# Side-chain substitutions in a minibinder for the Obg domain of mitochondrial ribosome-associated GTPase 2

The starting design is a 63-residue minibinder that lays two helices against the Obg domain of human mitochondrial ribosome-associated GTPase 2. All structures and outcomes here are predictions from a structural model, plausible but untested by experiment.

Target sequence: RYFVDYRRVLVCGGNGGAGASCFHSEPRKEFGGPDGGDGGNGGHVILRVDQQVKSLSSVLSRYQGFSGEDGGSKNCFGRSGAVLYIRVPVGTLVKEGGRVVADLSCVGDEYIAALGGAGGKGNRFFLANNNRAPVTCTPGQPGQQRVLHLELKTV

Starting design: QPDFKYMSDKEIRRHARKEAREHAKAYERQKKKEGVKGKRLRAMVQRYYDHFVEMAFQDWREQ

Predicted complex (target, then binder):
């Protein structure tokens, strides 16, 4: 790998999982109440300073965060997506639109580059006195998308 | 760094696995500090590793 002191990166947070539309059933009843769980949140994408990283050569041009899992029946909530870490050298300057948004100068410093999207609601969420059998569930929301410019500060 | 334009998919994926191992090691250390152990830890690390491999492979193949 060469030494690289500049990188343009597209970062996308993970998408949220969808909510579920489910009903529990009992043998002697027409149907039970709604039991669809929410989807999980998408994972964030985070820049993290790692002392072992010496240049931006290992930084990809695009990162996609982990999606949240869809919800399930029996009030099973989807698992949230894991955080995706981008390892950067000490002294990495983060810019967006020509503006400095972060200065990552200490080992272990973190910057949230892209937020994950919210999980959707399961049909259980929509239970109301005027709607005892809601079928509605919502999709998960997309993760945040950003273009960031990473620069190593000169010593 | 190799010029990925002239490498086969197999060679690019080999480099992606190398890079992913370092990221997965760092992820594992952090999850251990959070108290995650055993089979759950291994599954989480494996999913993280697999995701990173595919992400790096696609990024480098397209360049």
């Amino acid at each position: 790998r060469y030494f690289v002191d500049y990188r343009r990166v597209l970062v996308c947070g993970g998408n949220g999982g969808a909510g579920a539309s489910c009903f529990h059933s009992e043998p002697r009843k027409e149907f039970g109440g709604p039991d669809g769980g929410d989807g999980g949140n998408g994972g964030h994408v985070i820049l993290r300073v790692d002392q072992q990283v010496k240049s931006l050569s290992s930084v990809l041009s695009r990162y996609q965060g982990f999606s949240g899992e869809d919800g399930g029946s029996k009030n099973c909530f989807g698992r949230s997506g894991a955080v995706l870490y981008i390892r950067v050298p000490v002294g990495t300057l983060v810019k967006e639109g020509g503006r400095v948004v972060a200065d990552l100068s200490c080992v272990g410093d973190e910057y949230i580059a892209a937020l994950g999207g919210a999980g959707g609601k399961g049909n259980r969420f929509f239970l109301a006195n005027n709607n005892r059998a809601p079928v509605t569930c919502t999709p998960g929301q997309p993760g945040q998308q950003r273009v960031l410019h990473l620069e190593l500060k000169t010593v | 760094q190799p010029d990925f334009k002239y490498m086969s998919d197999k060679e690019i994926r080999r480099h992606a696995r190398k890079e992913a191992r370092e990221h997965a090691k760092a992820y594992e250390r952090q999850k251990k500090k959070e108290g995650v152990k055993g089979k759950r830890l291994r599954a989480m690390v494996q999913r993280y590793y697999d995701h990173f491999v595919e992400m790096a492979f696609q990024d480098w193949r397209e360049q």

The binder's second helix supplies most of the interface. Its Tyr48, His51, Phe52 and Met55 cover a surface formed by the target's Leu60, Tyr63, Gln64, Phe66 and Leu84, while its Asp59 meets the target's Ser61 and Arg62. The first helix lies alongside, with His23 against the target's Arg87 and Gln30 reaching the target's Arg48 and Tyr85.

Each variant makes one substitution in the best design so far, called the reference, and is compared with it.

Variant 1. Gln1 to Glu puts an acidic side chain at the binder's N-terminus, where the glutamine only grazes the target's Ser57. Predicted binding is essentially unchanged, and the starting design remains the reference. Glu1 forms a salt bridge with the target's Arg7, but an ion pair on a mobile chain end probably gains little over contact with water.

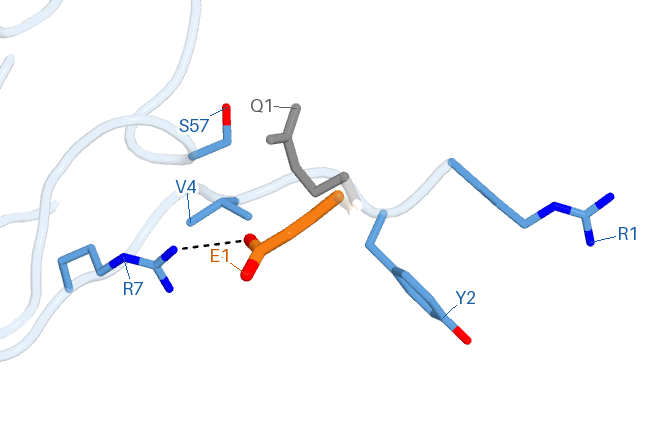
Gln1 to Glu, with the old side chain in gray, the new one in orange, and target residues including Arg7 and Ser57 in blue. In every panel, a dashed line is a polar contact in that particular model; the discussion ignores those that don't recur across predictions.

Variant 2. His51 to Val changes a second-helix residue that hydrogen bonds to the backbone of the target's Gln64 and rests against its Phe66. The variant ranks far worse and is set aside. The model cannot place it reliably, so the reason is an inference: valine is shorter, has no side-chain group for that hydrogen bond, and is not well suited to a helix.

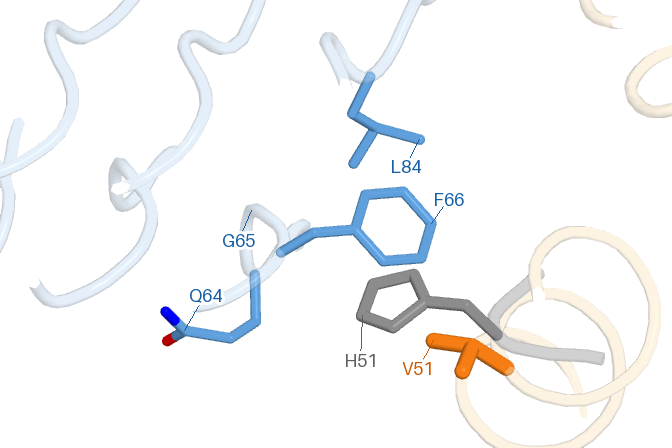
His51 to Val, near the target's Gln64, Gly65, Phe66 and Leu84.

Variant 3. Asp59 to Phe falls late in the second helix. The aspartate hydrogen bonds to the backbone of the target's Ser61 and Arg62 and to the serine's side chain, and forms a salt bridge with the arginine. This variant is expected to be a much weaker binder and is dropped. Its position on the target is uncertain, plausibly because a bulky nonpolar ring can replace none of those polar interactions.

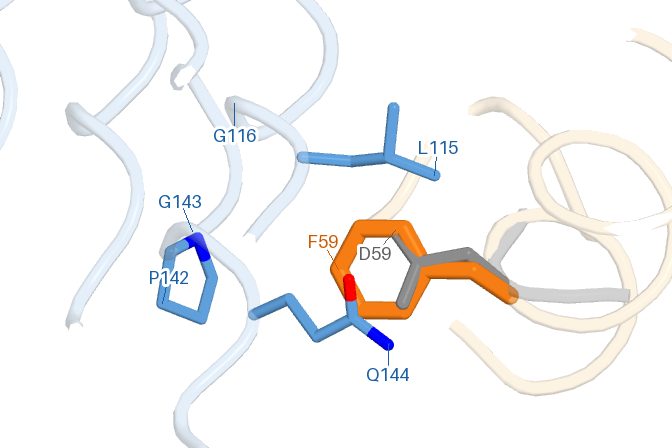
Asp59 to Phe, with the old binder laid onto the new pose near the target's Leu115, Pro142 and Gln144.

Variant 4. Glu62 to Trp, at the end of the second helix, replaces a side chain that forms a salt bridge with the target's Arg62. The variant ranks about level with the reference, which stays. The tryptophan finds no lasting partner on the target, suggesting that this salt bridge is dispensable and that the position has room to spare.

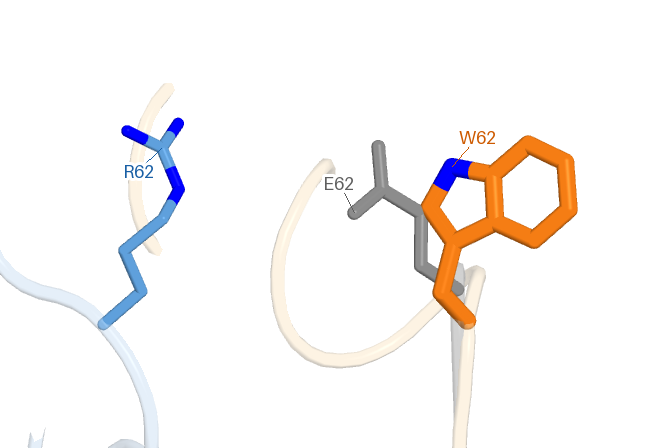
The binder's Glu62 to Trp substitution, beside the target's Arg62.

Variant 5. Gln30 to Leu alters a first-helix residue that hydrogen bonds to the target's Arg48 and Tyr85 and leans on the tyrosine. Predicted binding is much stronger, and this variant becomes the reference. Leu30 nestles against both of those strand residues, while the binder's Ala26 and Tyr27 gain contact with the target's Arg87 and Tyr85, respectively. The tyrosine ring and the arginine's hydrocarbon stem probably offer a better site for nonpolar packing than for hydrogen bonds that compete with water. Leucine's preference for helices may also help.

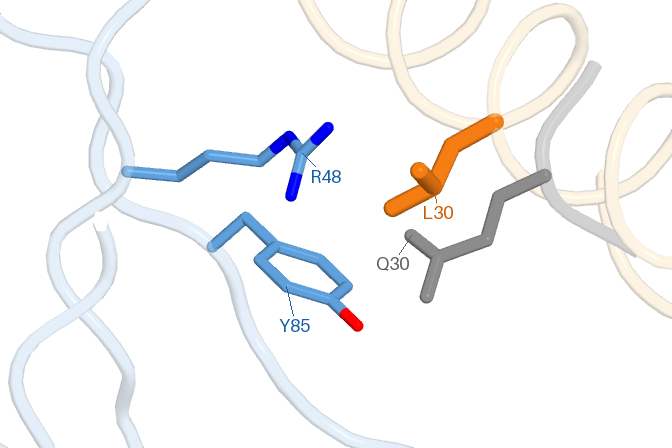
Gln30 to Leu, with the target's Arg48 and Tyr85.

Variant 6. Tyr48 to Phe removes a hydroxyl from the second helix. The tyrosine lies against the target's Phe66 and Leu84 and hydrogen bonds to the backbone of its Tyr85. The substitution is computed to be highly unfavorable and is not kept. No dependable arrangement of the complex emerges, but since the ring is preserved, the lost hydrogen bond is the likely cause.

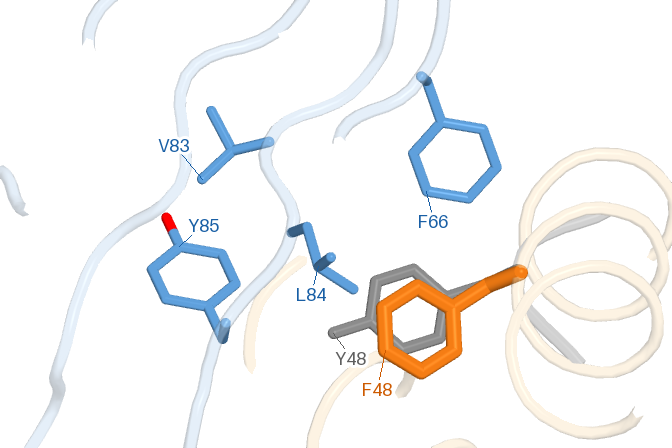
Tyr48 to Phe, among the target's Phe66, Val83, Leu84 and Tyr85.

Variant 7. Asp59 to His puts a polar ring in place of the carboxylate that engages the target's Ser61 and Arg62. The variant underperforms badly in silico, leaving the reference as it is. The model again fails to settle on a placement. Polarity alone seems insufficient here, as histidine is larger than aspartate and lacks its negative charge.

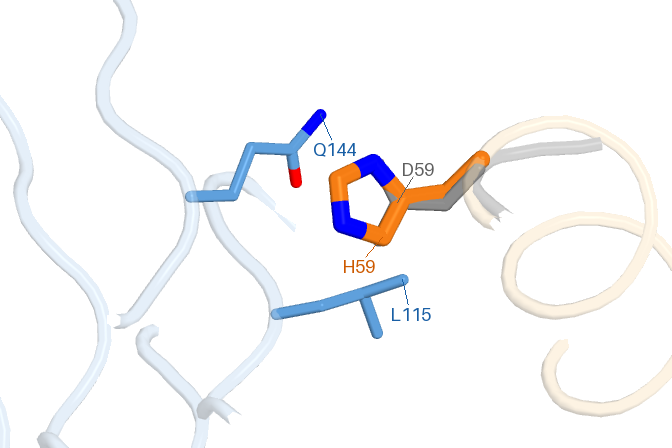
Asp59 to His, with the old binder superimposed on the new pose near the target's Leu115 and Gln144.

Variant 8. His23 to Arg lengthens the first-helix side chain that rests on the target's Arg87. Predicted binding is far weaker, and the histidine stays. There is no trustworthy complex to inspect, though repulsion between the new arginine and the target's is a reasonable explanation.

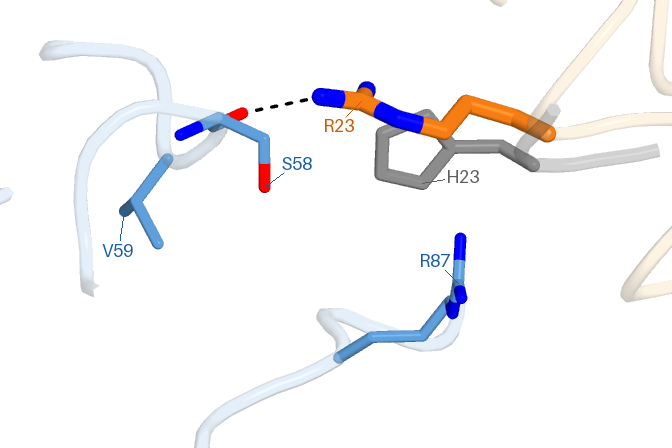
His23 to Arg, near the target's Ser58, Val59 and Arg87.

Variant 9. Gln58 to Asp changes a second-helix residue whose backbone hydrogen bonds to the target's Arg62. The effect is computed to be roughly neutral, so it is not carried forward. Asp58 keeps the same bond, as one might expect of a contact that does not use the side chain. Some nearby packing against the target's Leu60 and Ser61 is lost without evident cost.

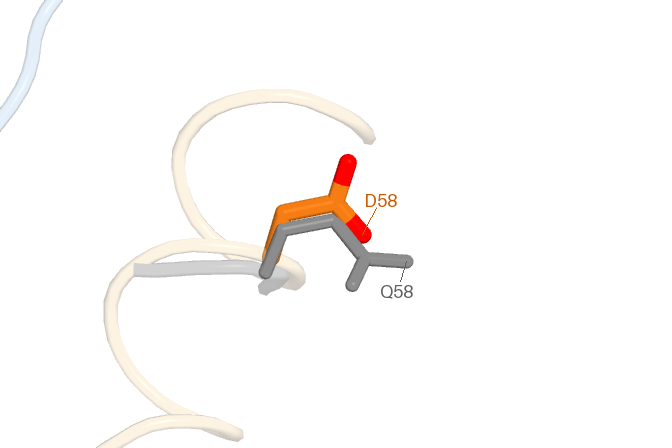
Gln58 to Asp, with no target residue near enough to be drawn.

Variant 10. Glu19 to Leu removes a first-helix charge that pairs with the target's Arg1. The variant ranks slightly better and becomes the reference, now carrying Leu19 and Leu30. Leu19 touches the target's Leu60, and the binder's Phe52 gains contact with the target's Leu84. An uncharged residue may sit more comfortably beside this hydrophobic patch, enough to offset the lost salt bridge.

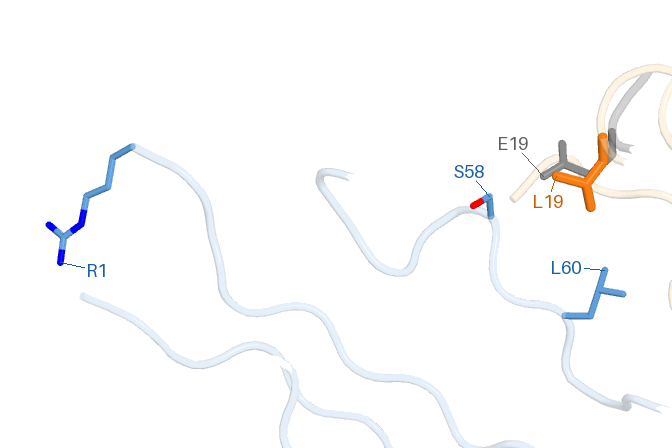
Glu19 to Leu, with the target's Arg1, Ser58 and Leu60.

Variant 11. Asp59 to Thr introduces a small, neutral, polar side chain. In the current reference, the aspartate hydrogen bonds to the target's Ser61 side chain and to the backbone of its Ser61 and Arg62. The variant is expected to be a weaker binder and is not adopted. Thr59 touches the arginine and keeps the bond to its backbone, but loses the serine contacts. A hydroxyl apparently does only part of a carboxylate's job.

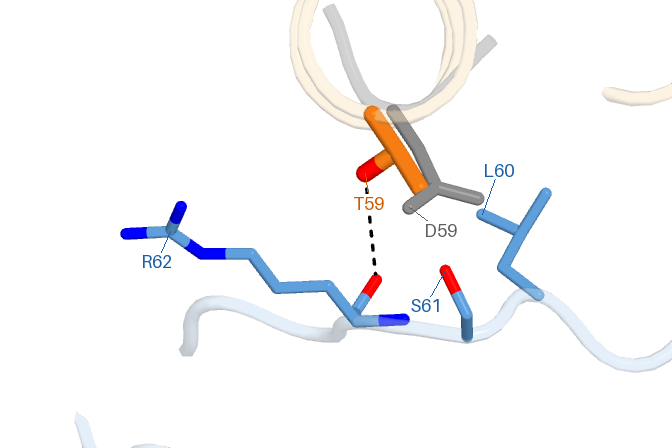
Asp59 to Thr, beside the target's Leu60, Ser61 and Arg62.

Variant 12. Tyr48 to Phe recurs, now with Leu19 in the binder. The tyrosine still contacts the target's Phe66 and Leu84 and bonds to the backbone of its Tyr85. The variant ranks far worse, so the tyrosine is retained. This time the modelled complex shows the ring keeping its packing partners while the hydrogen bond disappears, which strengthens the case that the hydroxyl anchors this part of the interface.

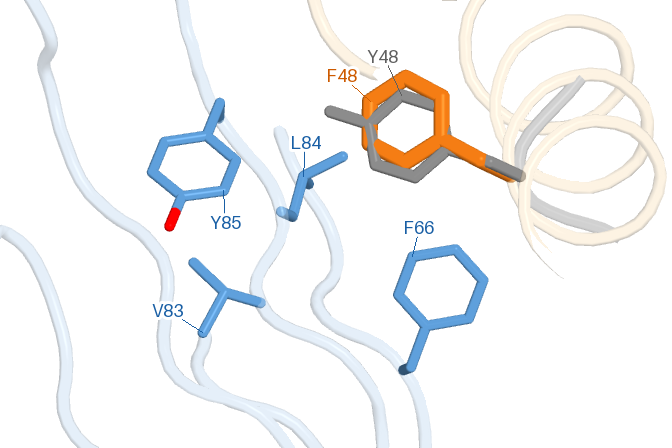
Tyr48 to Phe in the Leu19 background, with the target's Phe66, Val83, Leu84 and Tyr85.

Variant 13. Arg29 to Leu replaces a first-helix residue that hydrogen bonds to the target's Gln52 and sits near the like charge of its Arg87. Predicted binding hardly moves, and the reference stands. Leu29 makes no consistent contact with the target. Losing a hydrogen bond and relieving a repulsion may cancel out, or neither may matter much.

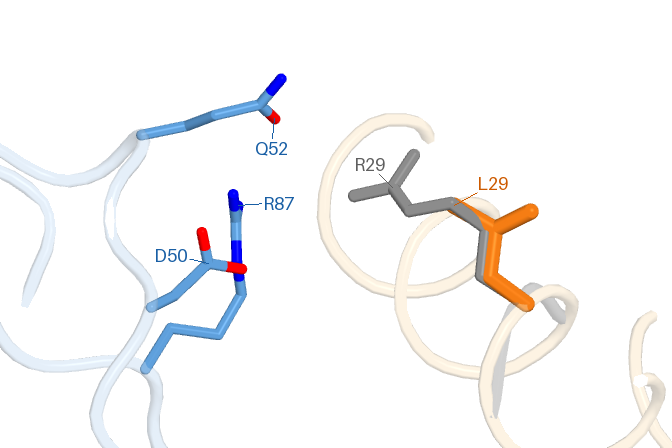
Arg29 to Leu, near the target's Asp50, Gln52 and Arg87.

Variant 14. Met55 to Tyr changes a second-helix residue tucked among the target's Leu60, Tyr63, Gln64 and Leu84. The substitution is computed to be strongly unfavorable and is discarded. The model gives no reliable docking for it. A flexible methionine can probably follow the contours of this site in a way that a broad, rigid ring cannot.

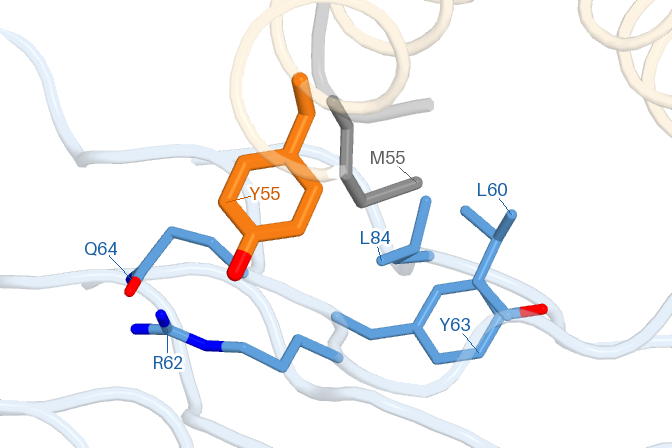
Met55 to Tyr, among the target's Leu60, Arg62, Tyr63, Gln64 and Leu84.

Variant 15. His23 to Glu places a negative charge where the histidine lies against the target's Arg87. The variant slightly outperforms the reference in silico and replaces it, adding Glu23 to Leu19 and Leu30. The glutamate forms a salt bridge with that arginine. Together with the large loss in variant 8, this suggests that the site prefers a complementary charge, although the reward is smaller than the penalty for a like one.

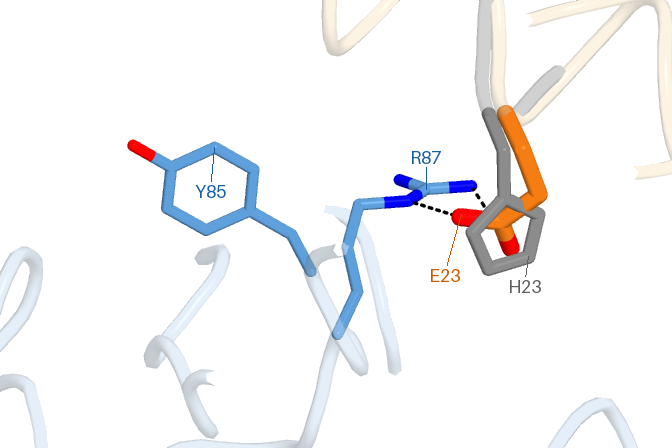
His23 to Glu, with the target's Tyr85 and Arg87.

Variant 16. Leu19 to Ile moves the branch point of a side chain that now only brushes the target's Ser58 and Leu60. The variant ranks about the same, and leucine stays. Ile19 has no persistent contact with the target, which implies that leucine's light packing contributes little.

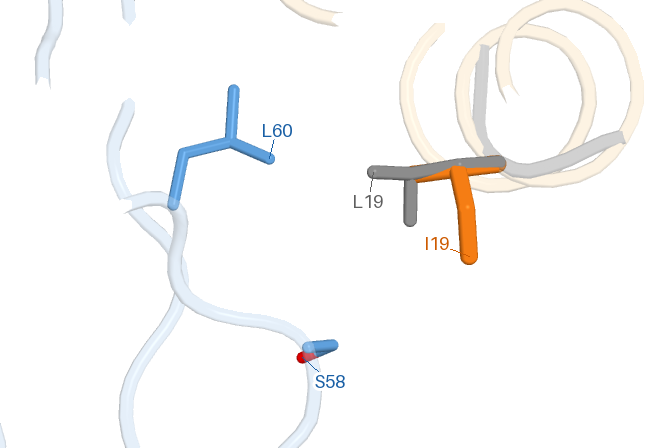
Leu19 to Ile, near the target's Ser58 and Leu60.

Variant 17. Leu19 to His brings a polar ring to the same position, where leucine skims the target's Ser58 and Leu60. Predicted binding is comparable, and the reference is unchanged. His19 rests against the serine and hydrogen bonds to its backbone, but these contacts bring no clear advantage. Since leucine, isoleucine and histidine fare alike, the small gain in variant 10 may owe more to removing glutamate than to any particular new contact.

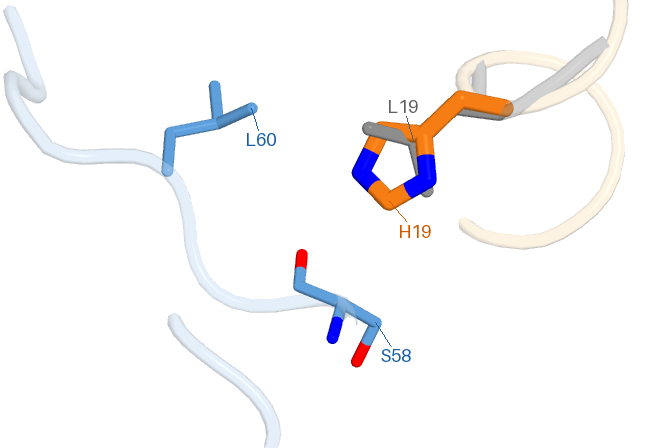
Leu19 to His, near the target's Ser58 and Leu60.

The best design overall is variant 15, which combines Gln30 to Leu, Glu19 to Leu and His23 to Glu. It is expected to be a much stronger binder than the starting design, with the largest step coming from Leu30, and its interface is modelled with confidence.

Final design: QPDFKYMSDKEIRRHARKLAREEAKAYERLKKKEGVKGKRLRAMVQRYYDHFVEMAFQDWREQ

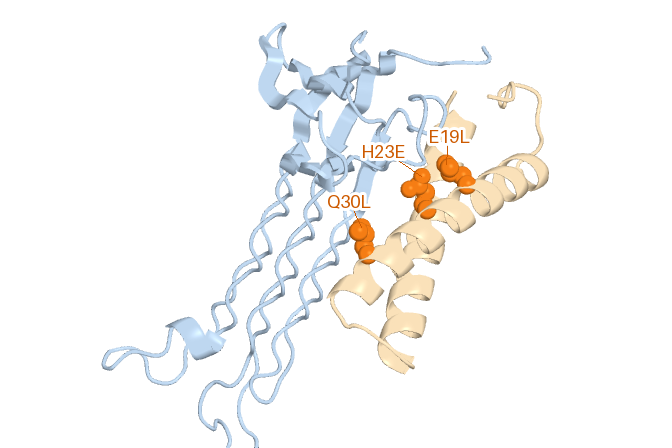
The final complex, with the target in pale blue, the binder in pale orange, and the side chains that differ from the start as orange spheres.

Against this target, the predictions favor a closely fitted second helix held by hydrogen bonds to the target's backbone. That means Tyr48 with its hydroxyl for the target's Tyr85, His51 for the target's Gln64 and Phe66, a flexible Met55 among the target's Leu60, Tyr63 and Leu84, and a compact, acidic Asp59 for the target's Ser61 and Arg62. On the first helix, they favor a nonpolar Leu30 against the target's Arg48 and Tyr85 and, more mildly, an acidic Glu23 facing the target's Arg87 and an uncharged residue at position 19.

Binder positions 1, 29, 58 and 62 appear indifferent to the substitutions tried. The changes to avoid, according to the predictions, are an arginine at position 23, loss of the hydroxyl at 48, a short nonpolar residue at 51, a bulky ring at 55, and a ring or a small neutral side chain in place of the aspartate at 59.